The target is a thioredoxin-like fold domain-containing protein from Hyphomicrobiales.

Target sequence: MYHIMSRKMLKSTLIGAILFGAVQLMAAASHAAELVMFERDGCVWCARWDRDVGPIYPKTDEAKLLPLRRINIDHAKDPGLGLSSPVRFTPTFVVIDQGREVGRITGYINDDAFWGLLGALAAKVTPPPRRGHT

Starting minibinder sequence: DDEDDSEEEMAEIVMYVFQILTYMYHRAGGKSKKLKKAIKLAGEYLKEKEGFDWEEQMKEKPSEETYKYLMKSKKVRKMLKKYEKLAQ

Computed backbone of the complex, before any changes:
């Protein structure tokens, strides 16, 4: 009785509040900086980035500042990002900070070029407020 | 001095050149026949070696940040000049 009532009542109230609050909190969390990789089906140079940088990127300080988000422009509708211009070249990496485009890296050639360009753009991003607490 | 002779290194240099030529082409108003010919020469190499869809990719001007970074490489600037001469 108590277990069923508690779960049912908690589930109904929490689901409604969670859905509403989660949408608002996710929108607020998306104010954080990110790196958006735009890709397409059959993109050879996207596959090169995935080979060269993809396995390493999550382990880097750059990824902590700029978590990766992937958008496949063949499958995505309107992503609702604050882009300065449409993306057609793949891969294209856009640095988003506080809901707006800071800059972009058009294409991928090799890892040295990617890291050099990303470093320059990362220097323009507002530092995250939480560092080293966990 | 980099002595890497791999086909991968050559494709990387040609991709740099393709992006620089595409930037210059759009900056010039998208009407330069010489630049378009140079883009085609680089793009056909990349298409044959890598399956790169250069005709679609040249429709967007690369970012100025990308252009400025790519122009820093002496090796890339030398290859760019070669493609410009071939397109004359």
């Amino acid at each position: 009785m108590y277990h069923i009532m508690s779960r049912k009542m908690l589930k109904s109230t929490l689901i409604g509040a969670i859905l509403f609050g989660a949408v608002q909190l996710m929108a607020a969390a998306s104010h954080a900086a990110e790196l958006v990789m735009f890709e397409r089906d059959g993109c050879v140079w996207c596959a090169r980035w995935d080979r060269d940088v993809g396995p390493i990127y999550p382990k880097t300080d750059e990824a902590k500042l700029l978590p990766l988000r992937r958008i496949n422009i063949d499958h995505a509708k309107d992503p609702g990002l604050g882009l300065s211009s449409p993306v057609r070249f793949t891969p294209t990496f856009v640095v988003i900070d506080q809901g707006r485009e800071v800059g972009r890296i058009t294409g991928y050639i090799n890892d040295d070029a990617f890291w050099g360009l990303l470093g320059a753009l990362a220097a323009k991003v507002t530092p995250p407020p939480r560092r080293g607490h966990t | 001095d980099d002595e890497d002779d791999s086909e991968e290194e050559m494709a990387e240099i040609v991709m740099y050149v393709f992006q620089i030529l595409t930037y210059m082409y759009h900056r010039a108003g998208g009407k330069s026949k010489k630049l378009k010919k140079a883009i085609k020469l680089a793009g056909e190499y990349l298409k044959e070696k890598e399956g790169f869809d250069w005709e679609e990719q040249m429709k967007e001007k690369p970012s100025e940040e990308t252009y400025k970074y790519l122009m820093k490489s002496k090796k890339v600037r030398k290859m760019l000049k070669k493609y410009e001469k071939l397109a004359q």

All structures and binding outcomes described here were predicted by a model, and none was measured in an experiment.

## Step 1: E12Q

E12Q, in the binder's first helix, left the modelled interaction about as strong as in the starting design. Glu12 had rested against the target's Trp45, Ile109 and Asn110. Gln12 touched Trp45 and Phe89 and hydrogen-bonded to the target backbone at Thr90 and Tyr108. The binder also sat differently, so these new contacts cannot be read as a purely local effect. The starting design remained the current lead.

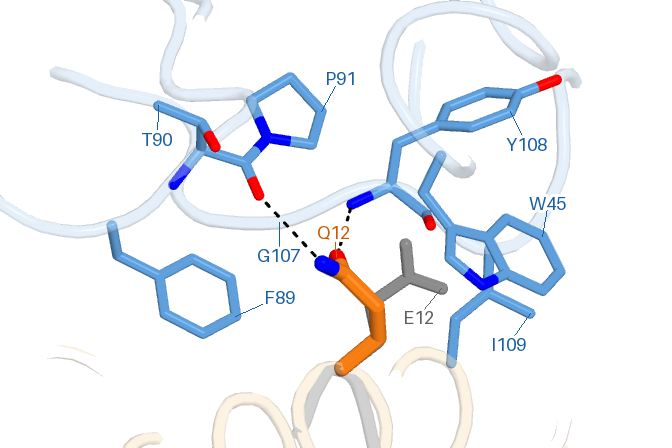
E12Q with the old binder laid onto the new pose, showing the old side chain in gray, the new one in orange, and target residues including Trp45, Phe89 and Tyr108 in blue. Only one of the repeated predictions is pictured each time, with dashes for its possible hydrogen bonds; only those that persist from model to model count as bonds in the text.

## Step 2: E60R

With E60R, in a binder loop, the design was far less likely to bind, by the model. Glu60 had hydrogen-bonded to the target backbone at Arg88 and Phe89, leaned on Phe89 and formed a salt bridge with Arg104. The variant could not be placed reliably. An arginine side chain cannot accept those hydrogen bonds and was probably repelled by the target's arginines. Glu60 was retained.

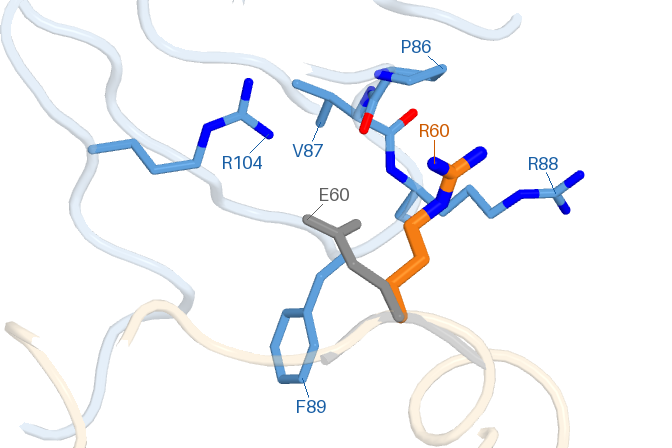
E60R laid onto the earlier design's pose, with target Arg88, Phe89 and Arg104.

## Step 3: S63Q

The loop replacement S63Q weakened the modelled interaction and was dropped. Ser63 had lain against target Arg104 and hydrogen-bonded to its backbone, while its own backbone bonded to target Thr106. The variant's position was uncertain, but the longer glutamine may have been unable to fit so close to the target strand.

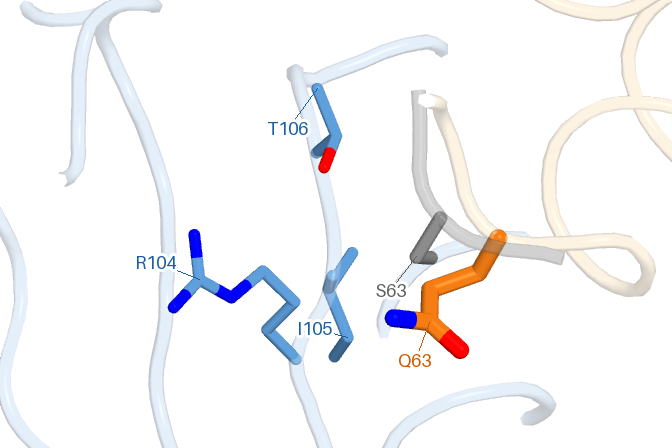
S63Q beside target Arg104, Ile105 and Thr106.

## Step 4: E60F

E60F made binding less likely than for the current lead, by the model, and was set aside. No dependable arrangement of the complex emerged. Phenylalanine offers neither the charge nor the hydrogen-bond acceptors that Glu60 had presented to the target's Arg88, Phe89 and Arg104. The penalty was smaller than with arginine, perhaps because a neutral ring adds no charge repulsion.

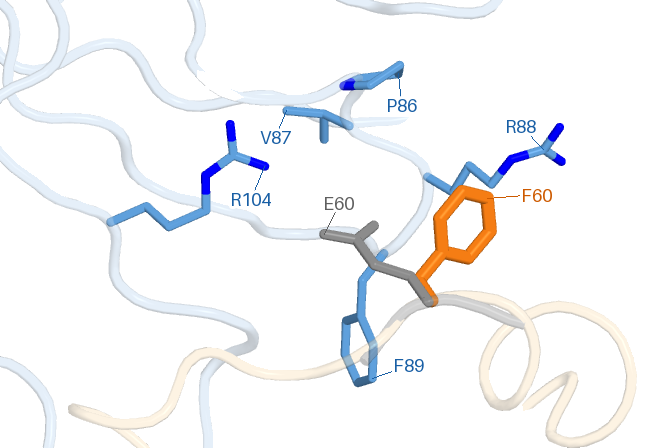
E60F laid onto the earlier design's pose, near target Arg88, Phe89 and Arg104.

## Step 5: E8V

The modelled interaction became weaker with E8V, in the first helix. Glu8 had formed salt bridges with Arg48 and Arg51 on a target helix. The model gave no trustworthy placement for the variant, but a short, uncharged valine cannot pair with those arginines, which probably explains the decline. The lead kept Glu8.

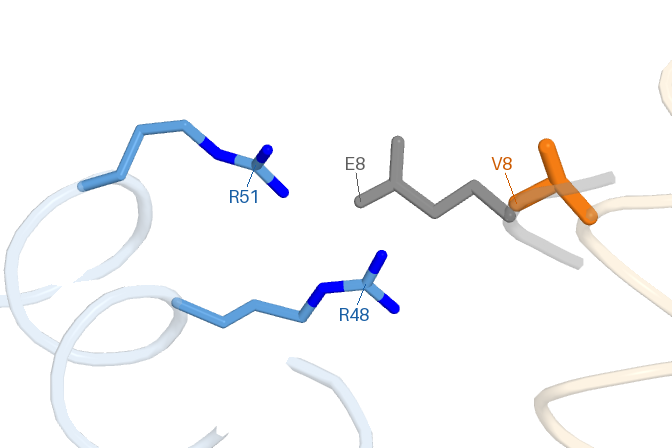
E8V with target Arg48 and Arg51.

## Step 6: Y16Q

Y16Q, also in the first helix, made the modelled interaction much stronger, and this variant became the current lead. Tyr16 had packed against target Ile109 and hydrogen-bonded to Asn110. Gln16 kept only the Ile109 contact, while the binder's Thr66 gained packing against target Thr106. Removing the bulky ring may have let the binder settle better along the target strand, although these modest contact changes do not fully explain so large a gain.

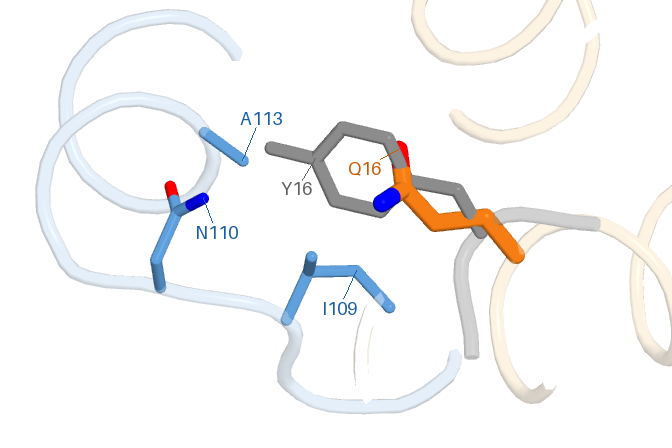
Y16Q near target Ile109, Asn110 and Ala113.

## Step 7: R27E

Adding R27E in the first helix made the design more likely to bind, by the model, and the lead became Y16Q/R27E. Neither Arg27 nor Glu27 touched the target consistently, so contacts do not account for the result. A more negative binder might suit this arginine-rich site, or the replacement might have helped the binder's own fold.

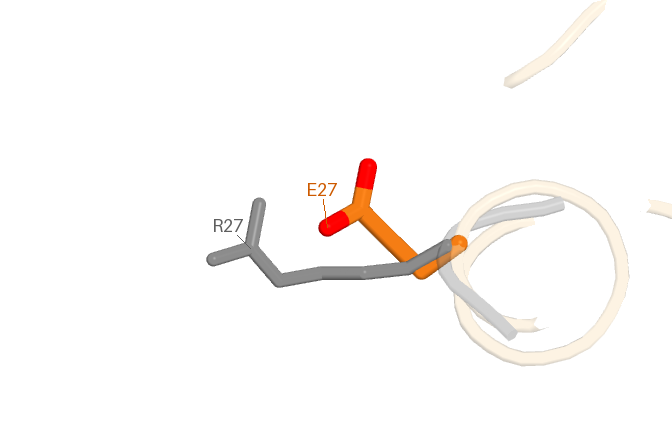
R27E on the binder, with no target residue close enough to be drawn.

## Step 8: E50I

E50I, in the second helix, greatly weakened the modelled interaction relative to the current lead. Glu50 had touched the target's Val44 and Trp45, hydrogen-bonded to Trp45 and formed a salt bridge with Arg48. How the variant would sit remained unclear. Isoleucine can supply nonpolar surface but none of those polar interactions, and their loss was the likely cause. It was not carried forward.

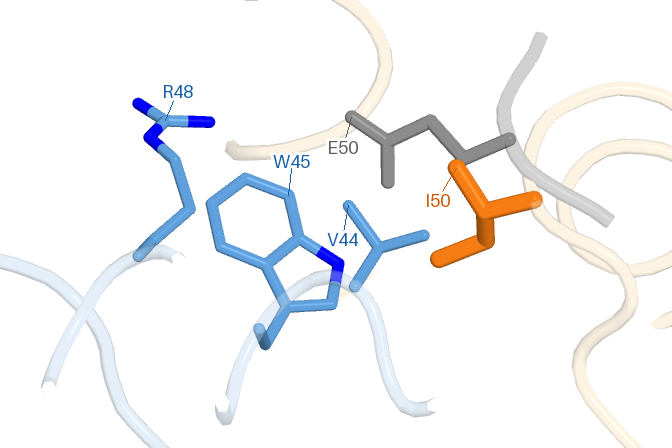
E50I beside target Val44, Trp45 and Arg48.

## Step 9: T66S

By the model, T66S in the fourth helix left the design far less likely to bind. Ser66 preserved the hydrogen bond to the backbone of target Thr106 but lost threonine's packing against that residue. Serine lacks only a methyl group, which suggests that this small piece of nonpolar surface mattered considerably. The same packing had appeared with the improvement in step 6. Thr66 stayed.

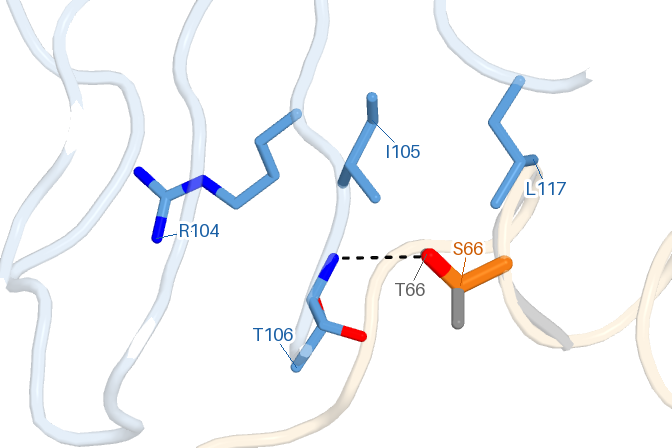
T66S with target Arg104, Ile105, Thr106 and Leu117.

## Step 10: A11I

A11I, in the first helix, gave a weaker modelled interaction and was not kept. Both Ala11 and Ile11 rested on target Trp45, so the contacts alone do not explain the difference. The larger, branched side chain may have crowded a spot where the helix passed close to the indole ring.

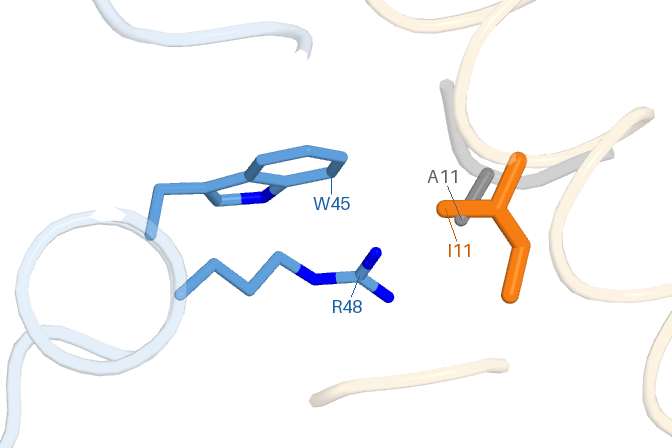
A11I near target Trp45 and Arg48.

## Step 11: A11W

At the same position, A11W made binding much less likely, by the model. Whereas Ala11 had sat against target Trp45, the tryptophan variant had no well-defined placement. Taken with step 10, the penalty grew with side-chain size, which points to limited room here. Alanine remained in the lead.

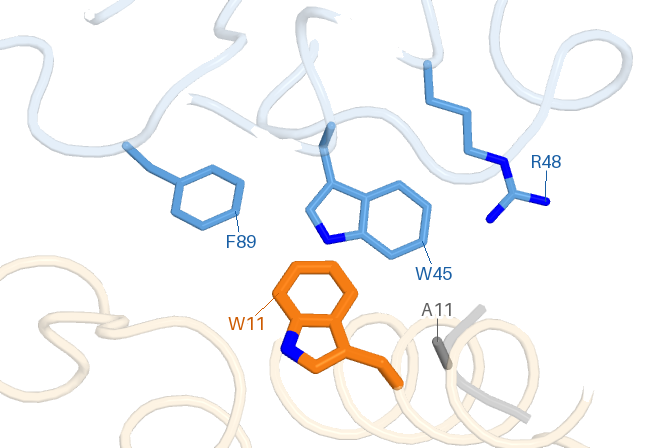
A11W with target Trp45, Arg48 and Phe89.

## Step 12: E50L

The modelled interaction was far weaker with E50L, which was discarded. Leu50 still touched target Trp45 but lost the hydrogen bond to it, the Val44 contact and the Arg48 salt bridge. The effects spread to the binder's first helix: Ala11 lost contact with target Trp45, and Glu12 and Met15 with target Ile109. Binder Glu12 instead paired with target Arg48, suggesting that the freed arginine found another partner at the expense of nearby packing.

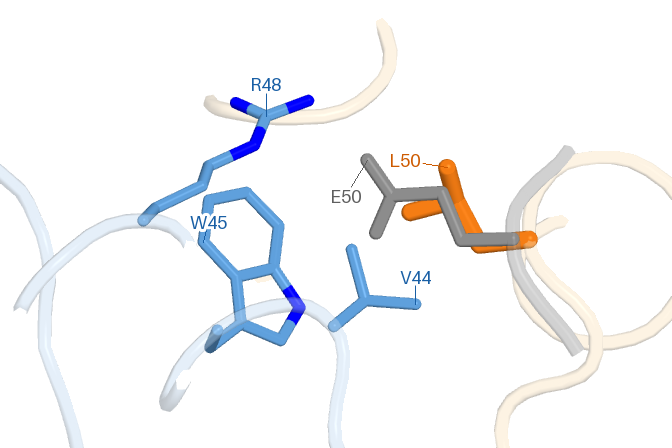
E50L alongside target Val44, Trp45 and Arg48.

## Step 13: Q19I

Q19I, in the first helix, strengthened the modelled interaction, making Y16Q/R27E/Q19I the current lead. Both Gln19 and Ile19 packed against target Phe89. The glutamine's hydrogen bond to the backbone of target Thr106, seen in the starting design, was already absent before this step. A nonpolar side chain probably suited the aromatic neighbour better than an amide with no bonding partner on the target.

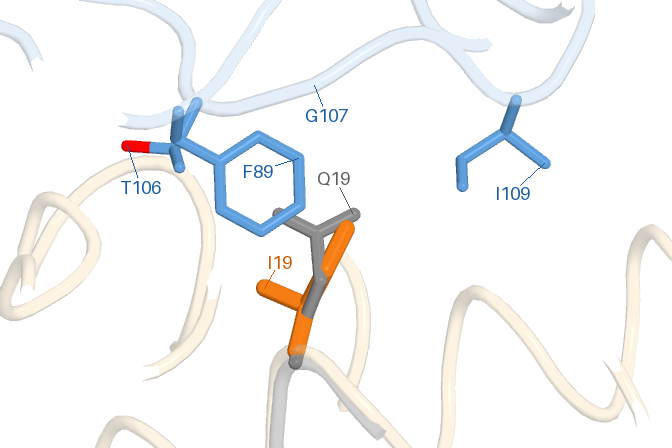
Q19I near target Phe89, Thr106, Gly107 and Ile109.

## Step 14: E60D

With E60D, the design was about as likely to bind as the current lead, by the model. Asp60 kept the hydrogen bonds to the target backbone at Arg88 and Phe89 and packed against Val87, Arg88 and Phe89, but lacked the Arg104 salt bridge. Set beside steps 2 and 4, this suggests that a carboxylate able to engage the target loop was what mattered most, with the added packing perhaps offsetting the lost bridge. The lead kept Glu60.

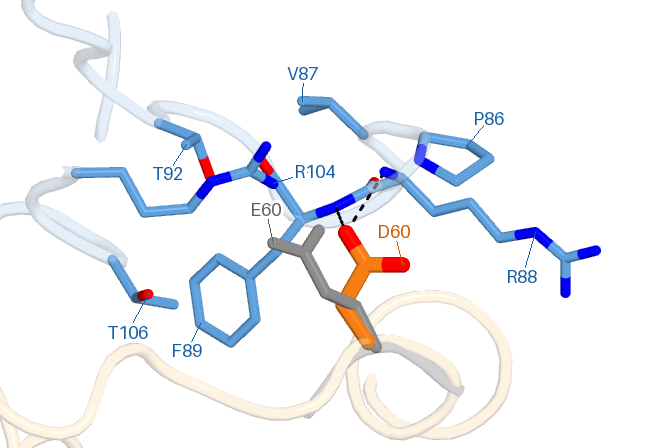
E60D with target Val87, Arg88, Phe89 and Arg104.

## Step 15: E50V

E50V weakened the modelled interaction and was left out. In this lead, Glu50 touched target Trp45 and paired with Arg48, whereas Val50 kept only the Trp45 contact. That again implicated the missing charge. The decline was milder than with isoleucine or leucine, but those were compared with an earlier lead, so valine was not necessarily better tolerated.

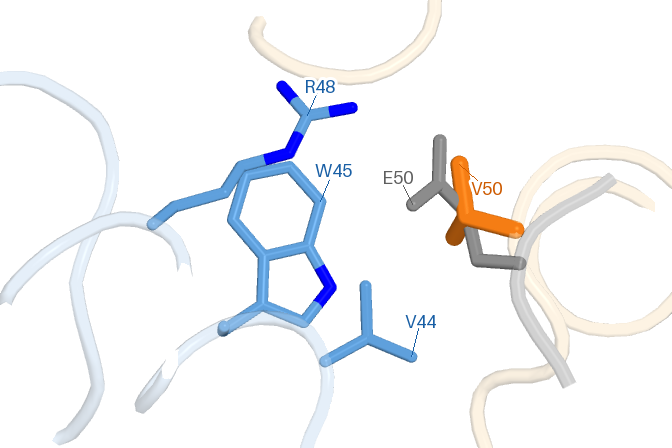
E50V near target Val44, Trp45 and Arg48.

## Step 16: E50D

The strength of the modelled interaction was essentially unchanged by E50D. Asp50 packed against target Val44 in place of Trp45 and maintained the salt bridge to Arg48. It was the only replacement here that kept the charge and the only one tolerated, supporting the inference that the acid mattered more than the exact packing partner. Glu50 remained in the lead.

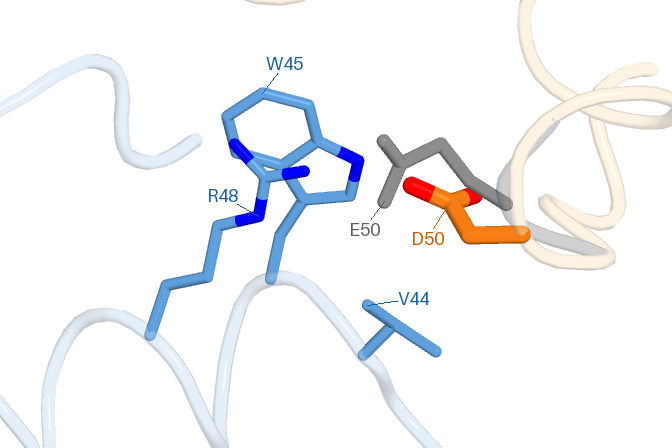
E50D with target Val44, Trp45 and Arg48.

## Step 17: S73N

S73N, in a binder loop, made binding neither clearly more nor less likely, by the model. Ser73 had no lasting contact with the target, and neither did Asn73, consistent with a mild polar exchange outside the interface. The replacement was not adopted.

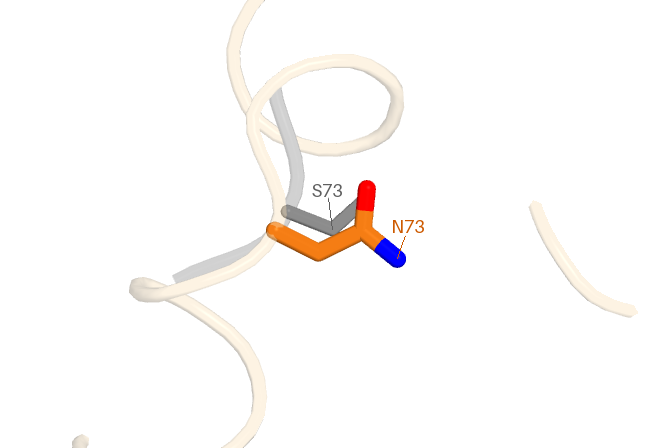
S73N on the binder, with no target residue near enough to be shown.

## The final design and what the predictions favored

The best design overall was Y16Q/R27E/Q19I. Its modelled interaction was much stronger than that of the starting design, and its interface was predicted with confidence.

Final sequence: DDEDDSEEEMAEIVMQVFIILTYMYHEAGGKSKKLKKAIKLAGEYLKEKEGFDWEEQMKEKPSEETYKYLMKSKKVRKMLKKYEKLAQ

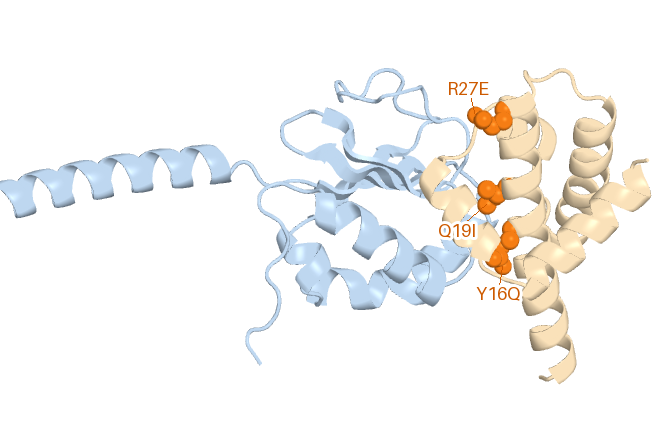
The whole final complex, with the target in pale blue, the binder in pale orange and the Y16Q/R27E/Q19I side chains as orange spheres.

The predictions favored acidic binder residues facing the target's arginines: Glu8 at Arg48 and Arg51, an acid at position 50 for Arg48, and another at position 60 for the backbone of Arg88 and Phe89, near Arg104. Glutamate and aspartate served about equally at 50 and 60. Glutamate was also preferred to arginine at binder position 27, despite making no steady contact.

Against the target's nonpolar Trp45, Phe89 and Ile109, fit appeared to count for more than bulk. The model preferred a small alanine at binder position 11, glutamine over tyrosine at 16 and isoleucine over glutamine at 19. Along the target strand from Arg104 to Thr106, it favored the binder's compact Ser63 and a Thr66 that could both hydrogen-bond and pack. Binder Met15, Phe52, Gln57 and Tyr69 also lay in the interface, but their preferences went untested.

The changes to avoid, by these predictions, were nonpolar side chains at binder positions 8, 50 and 60, a positive charge at 60, added bulk at 11 or 63, and removal of the threonine methyl group at 66.